# Fitting a nanobody to a mixed polar and nonpolar surface

A site built largely from β-strands poses a double chemical problem. Its exposed backbone groups need well-aligned hydrogen-bond partners to replace water, while its side chains place charges beside hydrocarbon. The target here, a Tat pathway signal sequence domain protein from Phyllobacteriaceae, presents such a surface to a 123-residue nanobody.

Target sequence: MVGSLRRLYPASTAALLALTSFSPATALAAQTQAQSAHDISVELNKLEPLGKGCRAYVVVDNATDAAYSVLKLDIVLFRPDGVIDRRIAIDLGPLPANKKDVKTFDLEATPCSQIGSMFVNDVLECKSGEQDVSDCLDRFAVSSRGPATLSK

Starting nanobody: QVQLQESGGGLVQPGGSLRLSCAASGDNFDKYTMGWYRQAPGHQRELVAVKGPRGGSAYTESVKGRFTISRDNARKMVYLQMNSLKPEDTAVYYCNAAIPTRGPRLGDWYDYWGQGTQVTVSS

Predicted complex (target, then binder):
Amino acid sequence: MVGSLRRLYPASTAALLALTSFSPATALAAQTQAQSAHDISVELNKLEPLGKGCRAYVVVDNATDAAYSVLKLDIVLFRPDGVIDRRIAIDLGPLPANKKDVKTFDLEATPCSQIGSMFVNDVLECKSGEQDVSDCLDRFAVSSRGPATLSK
Amino acid sequence: QVQLQESGGGLVQPGGSLRLSCAASGDNFDKYTMGWYRQAPGHQRELVAVKGPRGGSAYTESVKGRFTISRDNARKMVYLQMNSLKPEDTAVYYCNAAIPTRGPRLGDWYDYWGQGTQVTVSS
């Protein structure tokens, strides 16, 4: 559906012969979950209790022909009440071209219930080979399957 | 390494404003994540606001909409504009500069701290 904005009325458009006016160039789809328009997706897939802490499972899908050797992120953890719990630095790299990977990160002193949300505050380092990439925050979309959110 | 010096603290009435400044010296200022922490008597130091080297910012819930962190890389300065101050904002405020440790270690940062500046909000 295009472009509206909106949300066009596909059923009504079928009733109108103007249907031949479907313009694929203007179709925009909006979904309740973020869908990567940028070919890299980062999904907080699961939080799993691990002793007194929490293991985060992050699914990274690089659907591009570009490989990334480093994608280091500054992540702010918020408690469910919105108080900042801690900052963590994670490296999602290496990200091979055209590959889906699962990364795990263990938060030793942070129970899973203490994690309300994860916020990508900034990109600390981003490289393709040895080349710095300056716009990496714009190259991936984030999502979550669990109750804890992942945003940027 | 970096050295940090805060200024701008003081006594203010509820509803008032203060602007804290943090002057940094040393190399690589533009690579650090800068932050403001605060510590009230009898409490642990808490992170209030953070500003990344590429401009990302985050705030703890109790200060959102009232506090604004900013940085000037050319002058090696970090600021915290504090508006609508409340008695519970009374604390020593610390400037922080952080850079991740080498390698892919989760949660590890090298942290550098200023000496702190007192903010007192009293009726």

Numbering runs sequentially along each chain and follows no antibody scheme. All structures and binding outcomes here are predictions, with no experimental measurements behind them. Each trial modifies the parent, the best design so far, and is judged against it.

## The CDR2 loop and its neighbours

In trial 1, introducing Gly56Arg brings a large predicted impairment of binding. In the parent, the backbone of this CDR2 glycine hydrogen-bonds to target Asp122. The variant cannot be placed reliably on the target, so its contacts are unknown. The loop may need glycine's small size or conformational freedom.

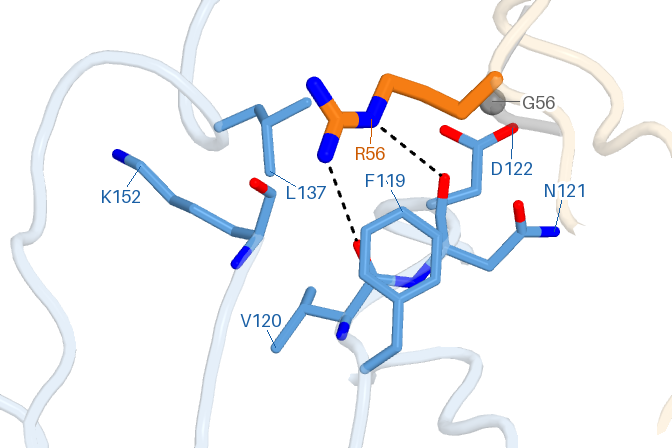
Gly56Arg near target Phe119, Asn121 and Asp122, with the old residue in gray, the new side chain in orange and target residues in blue. Dashes in these pictures mark polar contacts in a single prediction; a bond that most other predictions lack is treated as absent in the text.

Following Tyr59Arg and Gly103Val in trial 2, the binder is expected to bind far less tightly. Either residue at CDR2 position 59 only grazes target Phe78 and Ile84, and Val103 in CDR3 gains just a glancing contact with target Lys72. However, binder Gly55 and Gly56 lose their backbone bonds to target Asp122. This suggests a disturbed CDR2, although neither substitution can be blamed alone.

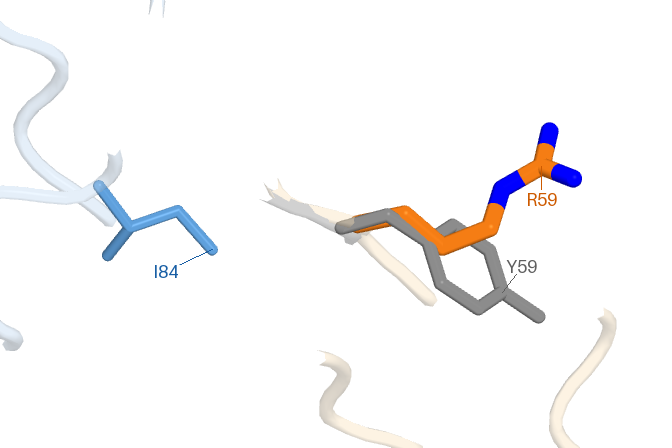
Tyr59Arg beside target Ile84.

In trial 3, Ser57Arg greatly destabilizes the modelled complex. The backbone bond from position 57 to target Asn121 survives, but binder Pro53 no longer rests against target Leu124, and Gly56 loses its bond to target Asp122. Accommodating the long side chain may shift the loop.

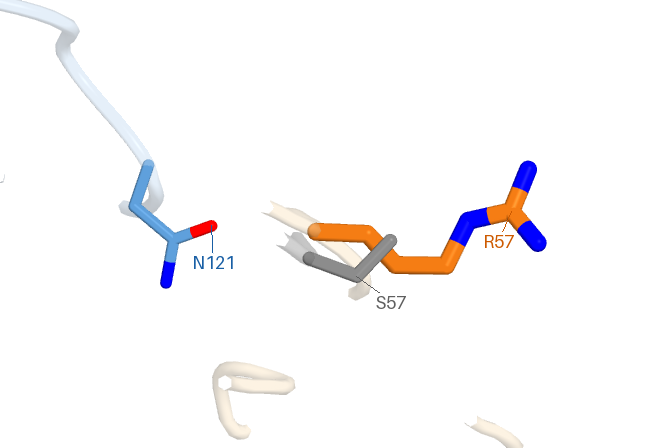
Ser57Arg beside target Asn121.

Gly52Asn, in trial 4, probably leaves the binder binding much less tightly, according to the prediction. Gly52 lightly touches target Asn121 and Asp122, whereas the variant has no dependable bound arrangement. Lack of room for a side chain is one possible reason.

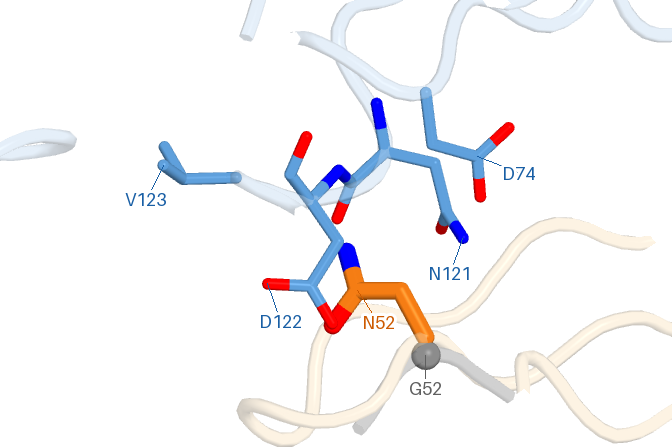
Gly52Asn, with the variant laid onto the earlier design's pose, near target Asp74, Asn121, Asp122 and Val123.

In terms of predicted binding, Tyr59Trp in trial 5 is a large step backward. Tyrosine only brushes target Phe78 and Ile84, yet with the larger indole ring no trustworthy complex emerges. The contacts do not explain this sensitivity.

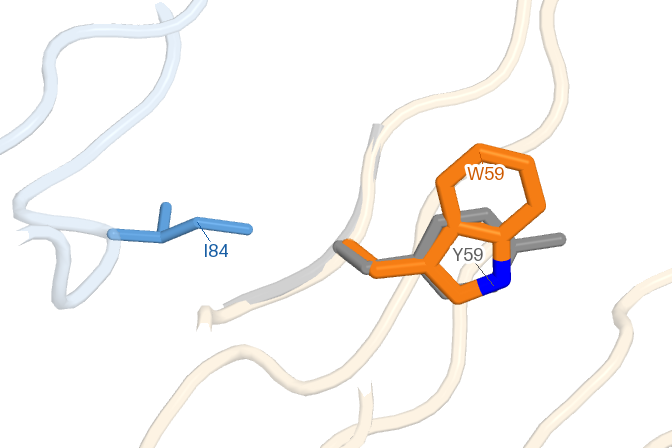
Tyr59Trp beside target Ile84.

When Ser57Thr is introduced in trial 6, the computed verdict is impairment. Threonine keeps the backbone bond to target Asn121, but binder Gly55 and Gly56 both lose theirs to target Asp122. Its β-branch may alter the loop's preferred shape. The starting design remains the parent.

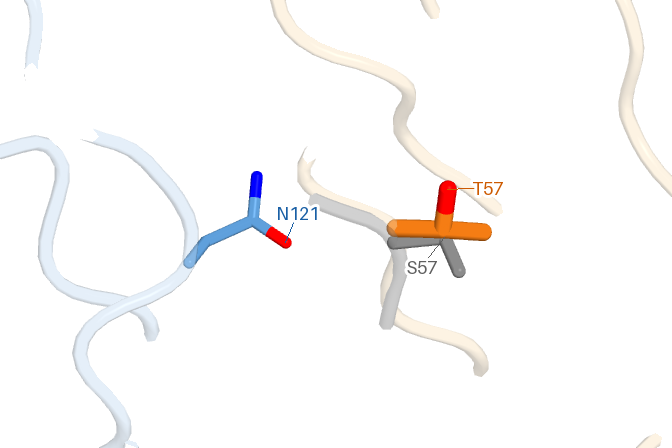
Ser57Thr beside target Asn121.

## CDR3 and the target strand from Arg87 to Asp91

Following Arg105Gly in trial 7, the binder is predicted to bind more tightly. Arginine hardly engages target Ala89, whereas glycine forms a backbone-to-backbone hydrogen bond with target Asp91. Glycine's flexibility plausibly lets CDR3 align with the strand, so removing a side chain can add an interaction. Gly105 is carried forward.

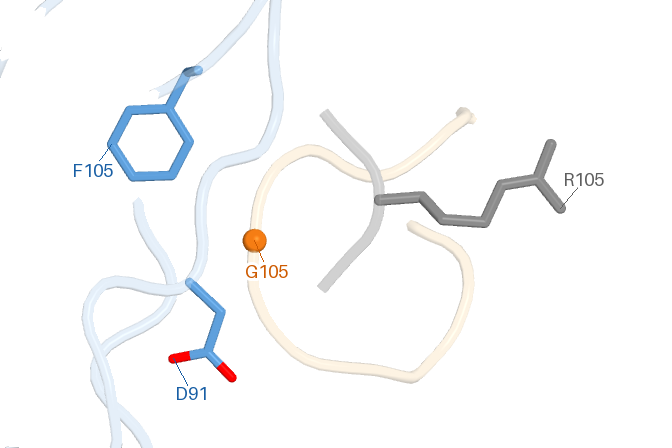
Arg105Gly, with the old binder laid onto the new pose, near target Asp91 and Phe105.

In trial 8, Asp111Glu stabilizes the modelled complex. Both acids form a salt bridge with target Arg87, and binder Trp109 loses its packing against target Asp74, so the contacts show no obvious gain. Glutamate's extra methylene may allow better charge-pair geometry. Glu111 joins the parent.

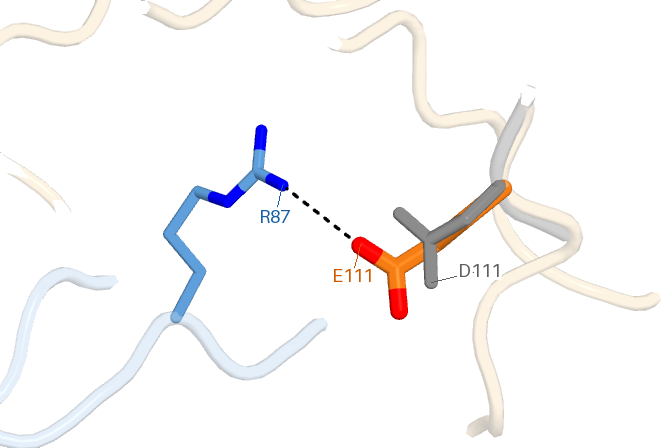
Asp111Glu beside target Arg87.

Thr33Val and Gly107Leu, in trial 9, are expected to leave the binder binding more tightly. In CDR1, valine packs against target Asp74 and Leu124, which threonine only skims. Binder Leu107 retains glycine's backbone bond to target Ala89 and adds packing against Ala89 and Lys72. The added nonpolar contact presumably outweighs the loss of packing by binder Leu47 and Val50 on target Arg87. Both substitutions are kept, with their separate contributions unresolved.

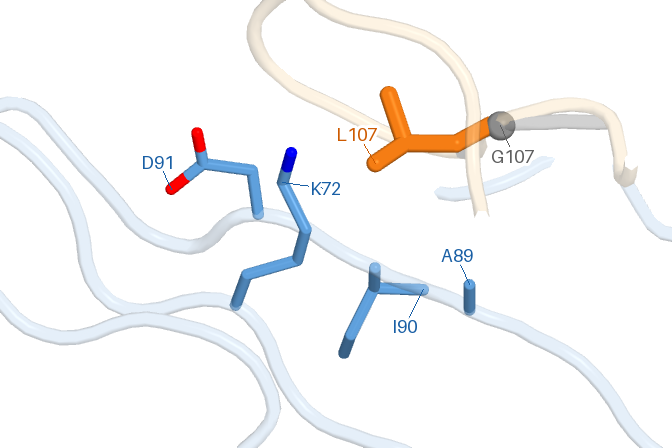
Gly107Leu among target Lys72, Ala89, Ile90 and Asp91.

For predicted binding, Pro100Leu with Gly105Leu in trial 10 is a major step backward. Leu100 touches the same target residues as proline: Lys72, Ala89 and Leu124. Leu105, however, forfeits the bond to target Asp91, and neighbouring Leu106 loses its packing against the target's Ile88 and Leu107. Binder Val33 also comes away from target Leu124. The pattern suggests that CDR3 needs its glycine, but the trial does not isolate that cause.

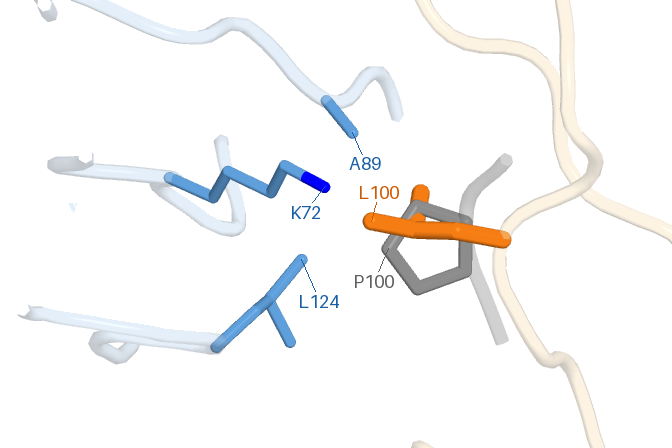
Pro100Leu among target Lys72, Ala89 and Leu124.

If Leu107Glu and Glu111Pro are introduced, as in trial 11, the predicted verdict is severe impairment. Glu107 gains a salt bridge with target Lys72 but lies near the like charge of target Asp91. Pro111 gives up the salt bridge to target Arg87. Repulsion, the lost charge pair or proline's rigid backbone could each contribute, and the parent stays as it is.

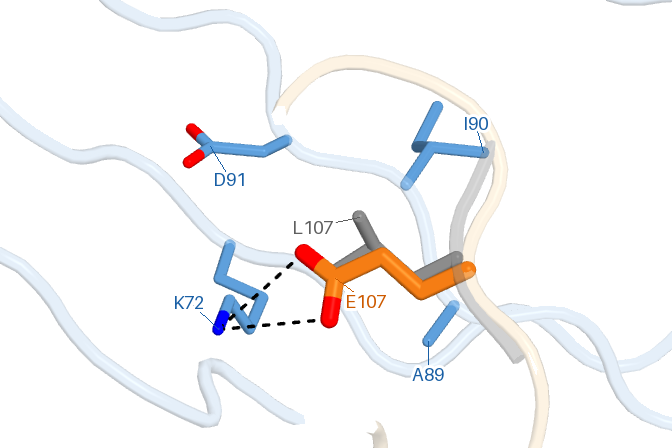
Leu107Glu among target Lys72, Ala89, Ile90 and Asp91.

## The surface around target Asp74 and Leu124

Following Val33Thr and Ser57Pro in trial 12, the binder is expected to bind about as tightly as the parent. Thr33 hydrogen-bonds to target Asp74 and packs against Asp74, Arg87 and Leu124. Proline, which has no backbone NH, loses the bond to target Asn121. Binder Gly56 loses its bond to target Asp122 but pairs with the backbone of Asn121, while binder Arg54 releases target Val123. Gains and losses may cancel, and neither substitution is kept.

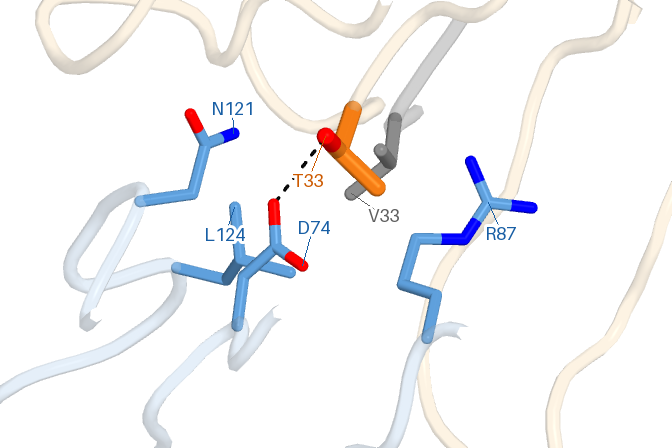
Val33Thr among target Asp74, Arg87, Asn121 and Leu124.

In trial 13, Pro53Leu leaves the computed stability of the complex essentially unchanged. Leucine still lies against target Leu124 and exchanges packing on Asp122 for a backbone hydrogen bond. Binder Ala58 gains contact with target Val76, perhaps offsetting losses between binder Arg54 and target Val123 and between binder Val33 and target Leu124. The parent retains proline.

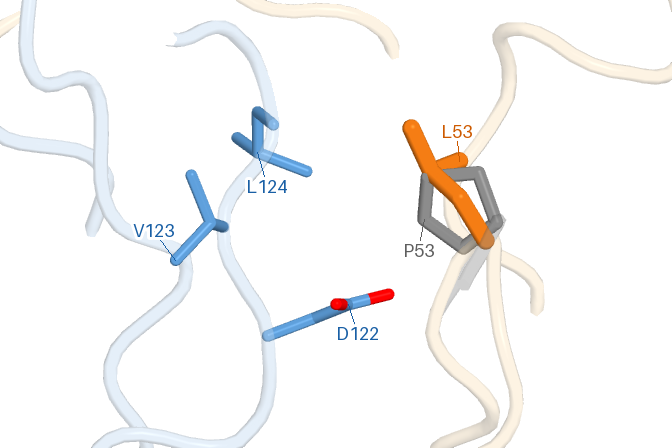
Pro53Leu beside target Asp122, Val123 and Leu124.

Pro100Glu, in trial 14, is predicted to leave the binder binding about as tightly. Glutamate preserves packing on target Lys72 and Leu124, though not Ala89, and forms a salt bridge with Lys72. It also approaches target Glu125, whose repulsion may cancel the benefit. The substitution is not adopted.

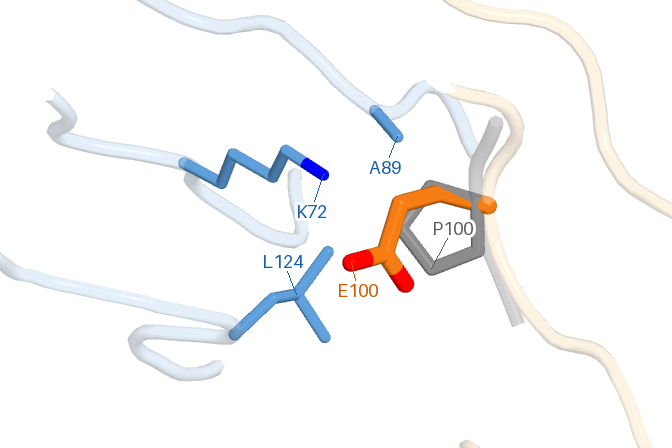
Pro100Glu among target Lys72, Ala89 and Leu124.

In terms of modelled binding, Val33Arg with Tyr59Ile in trial 15 falls far behind the parent. Arg33 forms a salt bridge with target Asp74 but loses Leu124 and sits close to the positive Arg87, which in turn loses its contacts with binder Asn96 and Trp109. Ile59, like tyrosine, scarcely meets target Phe78 and Ile84. Disruption around Arg87 is a plausible cause, but every variant altered at position 59 fares badly, so Arg33 cannot be singled out.

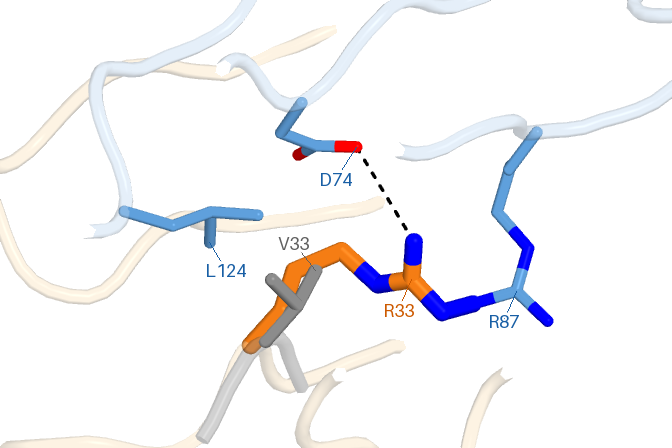
Val33Arg among target Asp74, Arg87 and Leu124.

## The interface as a whole

The best design is the product of trial 9, carrying Thr33Val, Arg105Gly, Gly107Leu and Asp111Glu. Its predicted binding is far better than that of the starting nanobody, and its interface is modelled with confidence.

Final nanobody: QVQLQESGGGLVQPGGSLRLSCAASGDNFDKYVMGWYRQAPGHQRELVAVKGPRGGSAYTESVKGRFTISRDNARKMVYLQMNSLKPEDTAVYYCNAAIPTRGPGLLDWYEYWGQGTQVTVSS

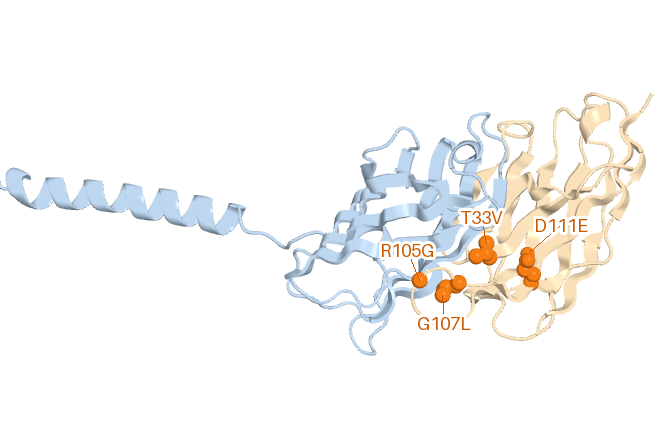
The final complex, with the target in pale blue, the binder in pale orange and side chains that differ from the start as orange spheres.

The predictions favor a binder that meets this target with backbone hydrogen bonds in two places. In CDR2, residues 54 to 57 engage target Asn121 to Val123, and no tested replacement improves on Gly52, Gly56, Ser57 or Tyr59. In CDR3, a flexible Gly105 pairs with target Asp91, and the backbone at 107 pairs with target Ala89.

Around these bonds, the models favor nonpolar side chains at binder positions 106, 107 and 109, covering target Ile88, Ala89 and their neighbours. They also favor a compact residue such as valine or threonine at 33, and glutamate at 111 opposite target Arg87. Framework residues Tyr37, Leu47, Thr60 and Glu61 extend the interface over target Arg87, Ile84 and Gly82, though they go untested. Binder positions 53 and 100 tolerate some change.

The predictions argue against adding bulk at the CDR2 glycines 52 and 56, placing arginine or threonine at 57, or replacing Tyr59. New charges also call for caution: on this surface, a side chain that reaches an opposite charge repeatedly finds a like charge beside it.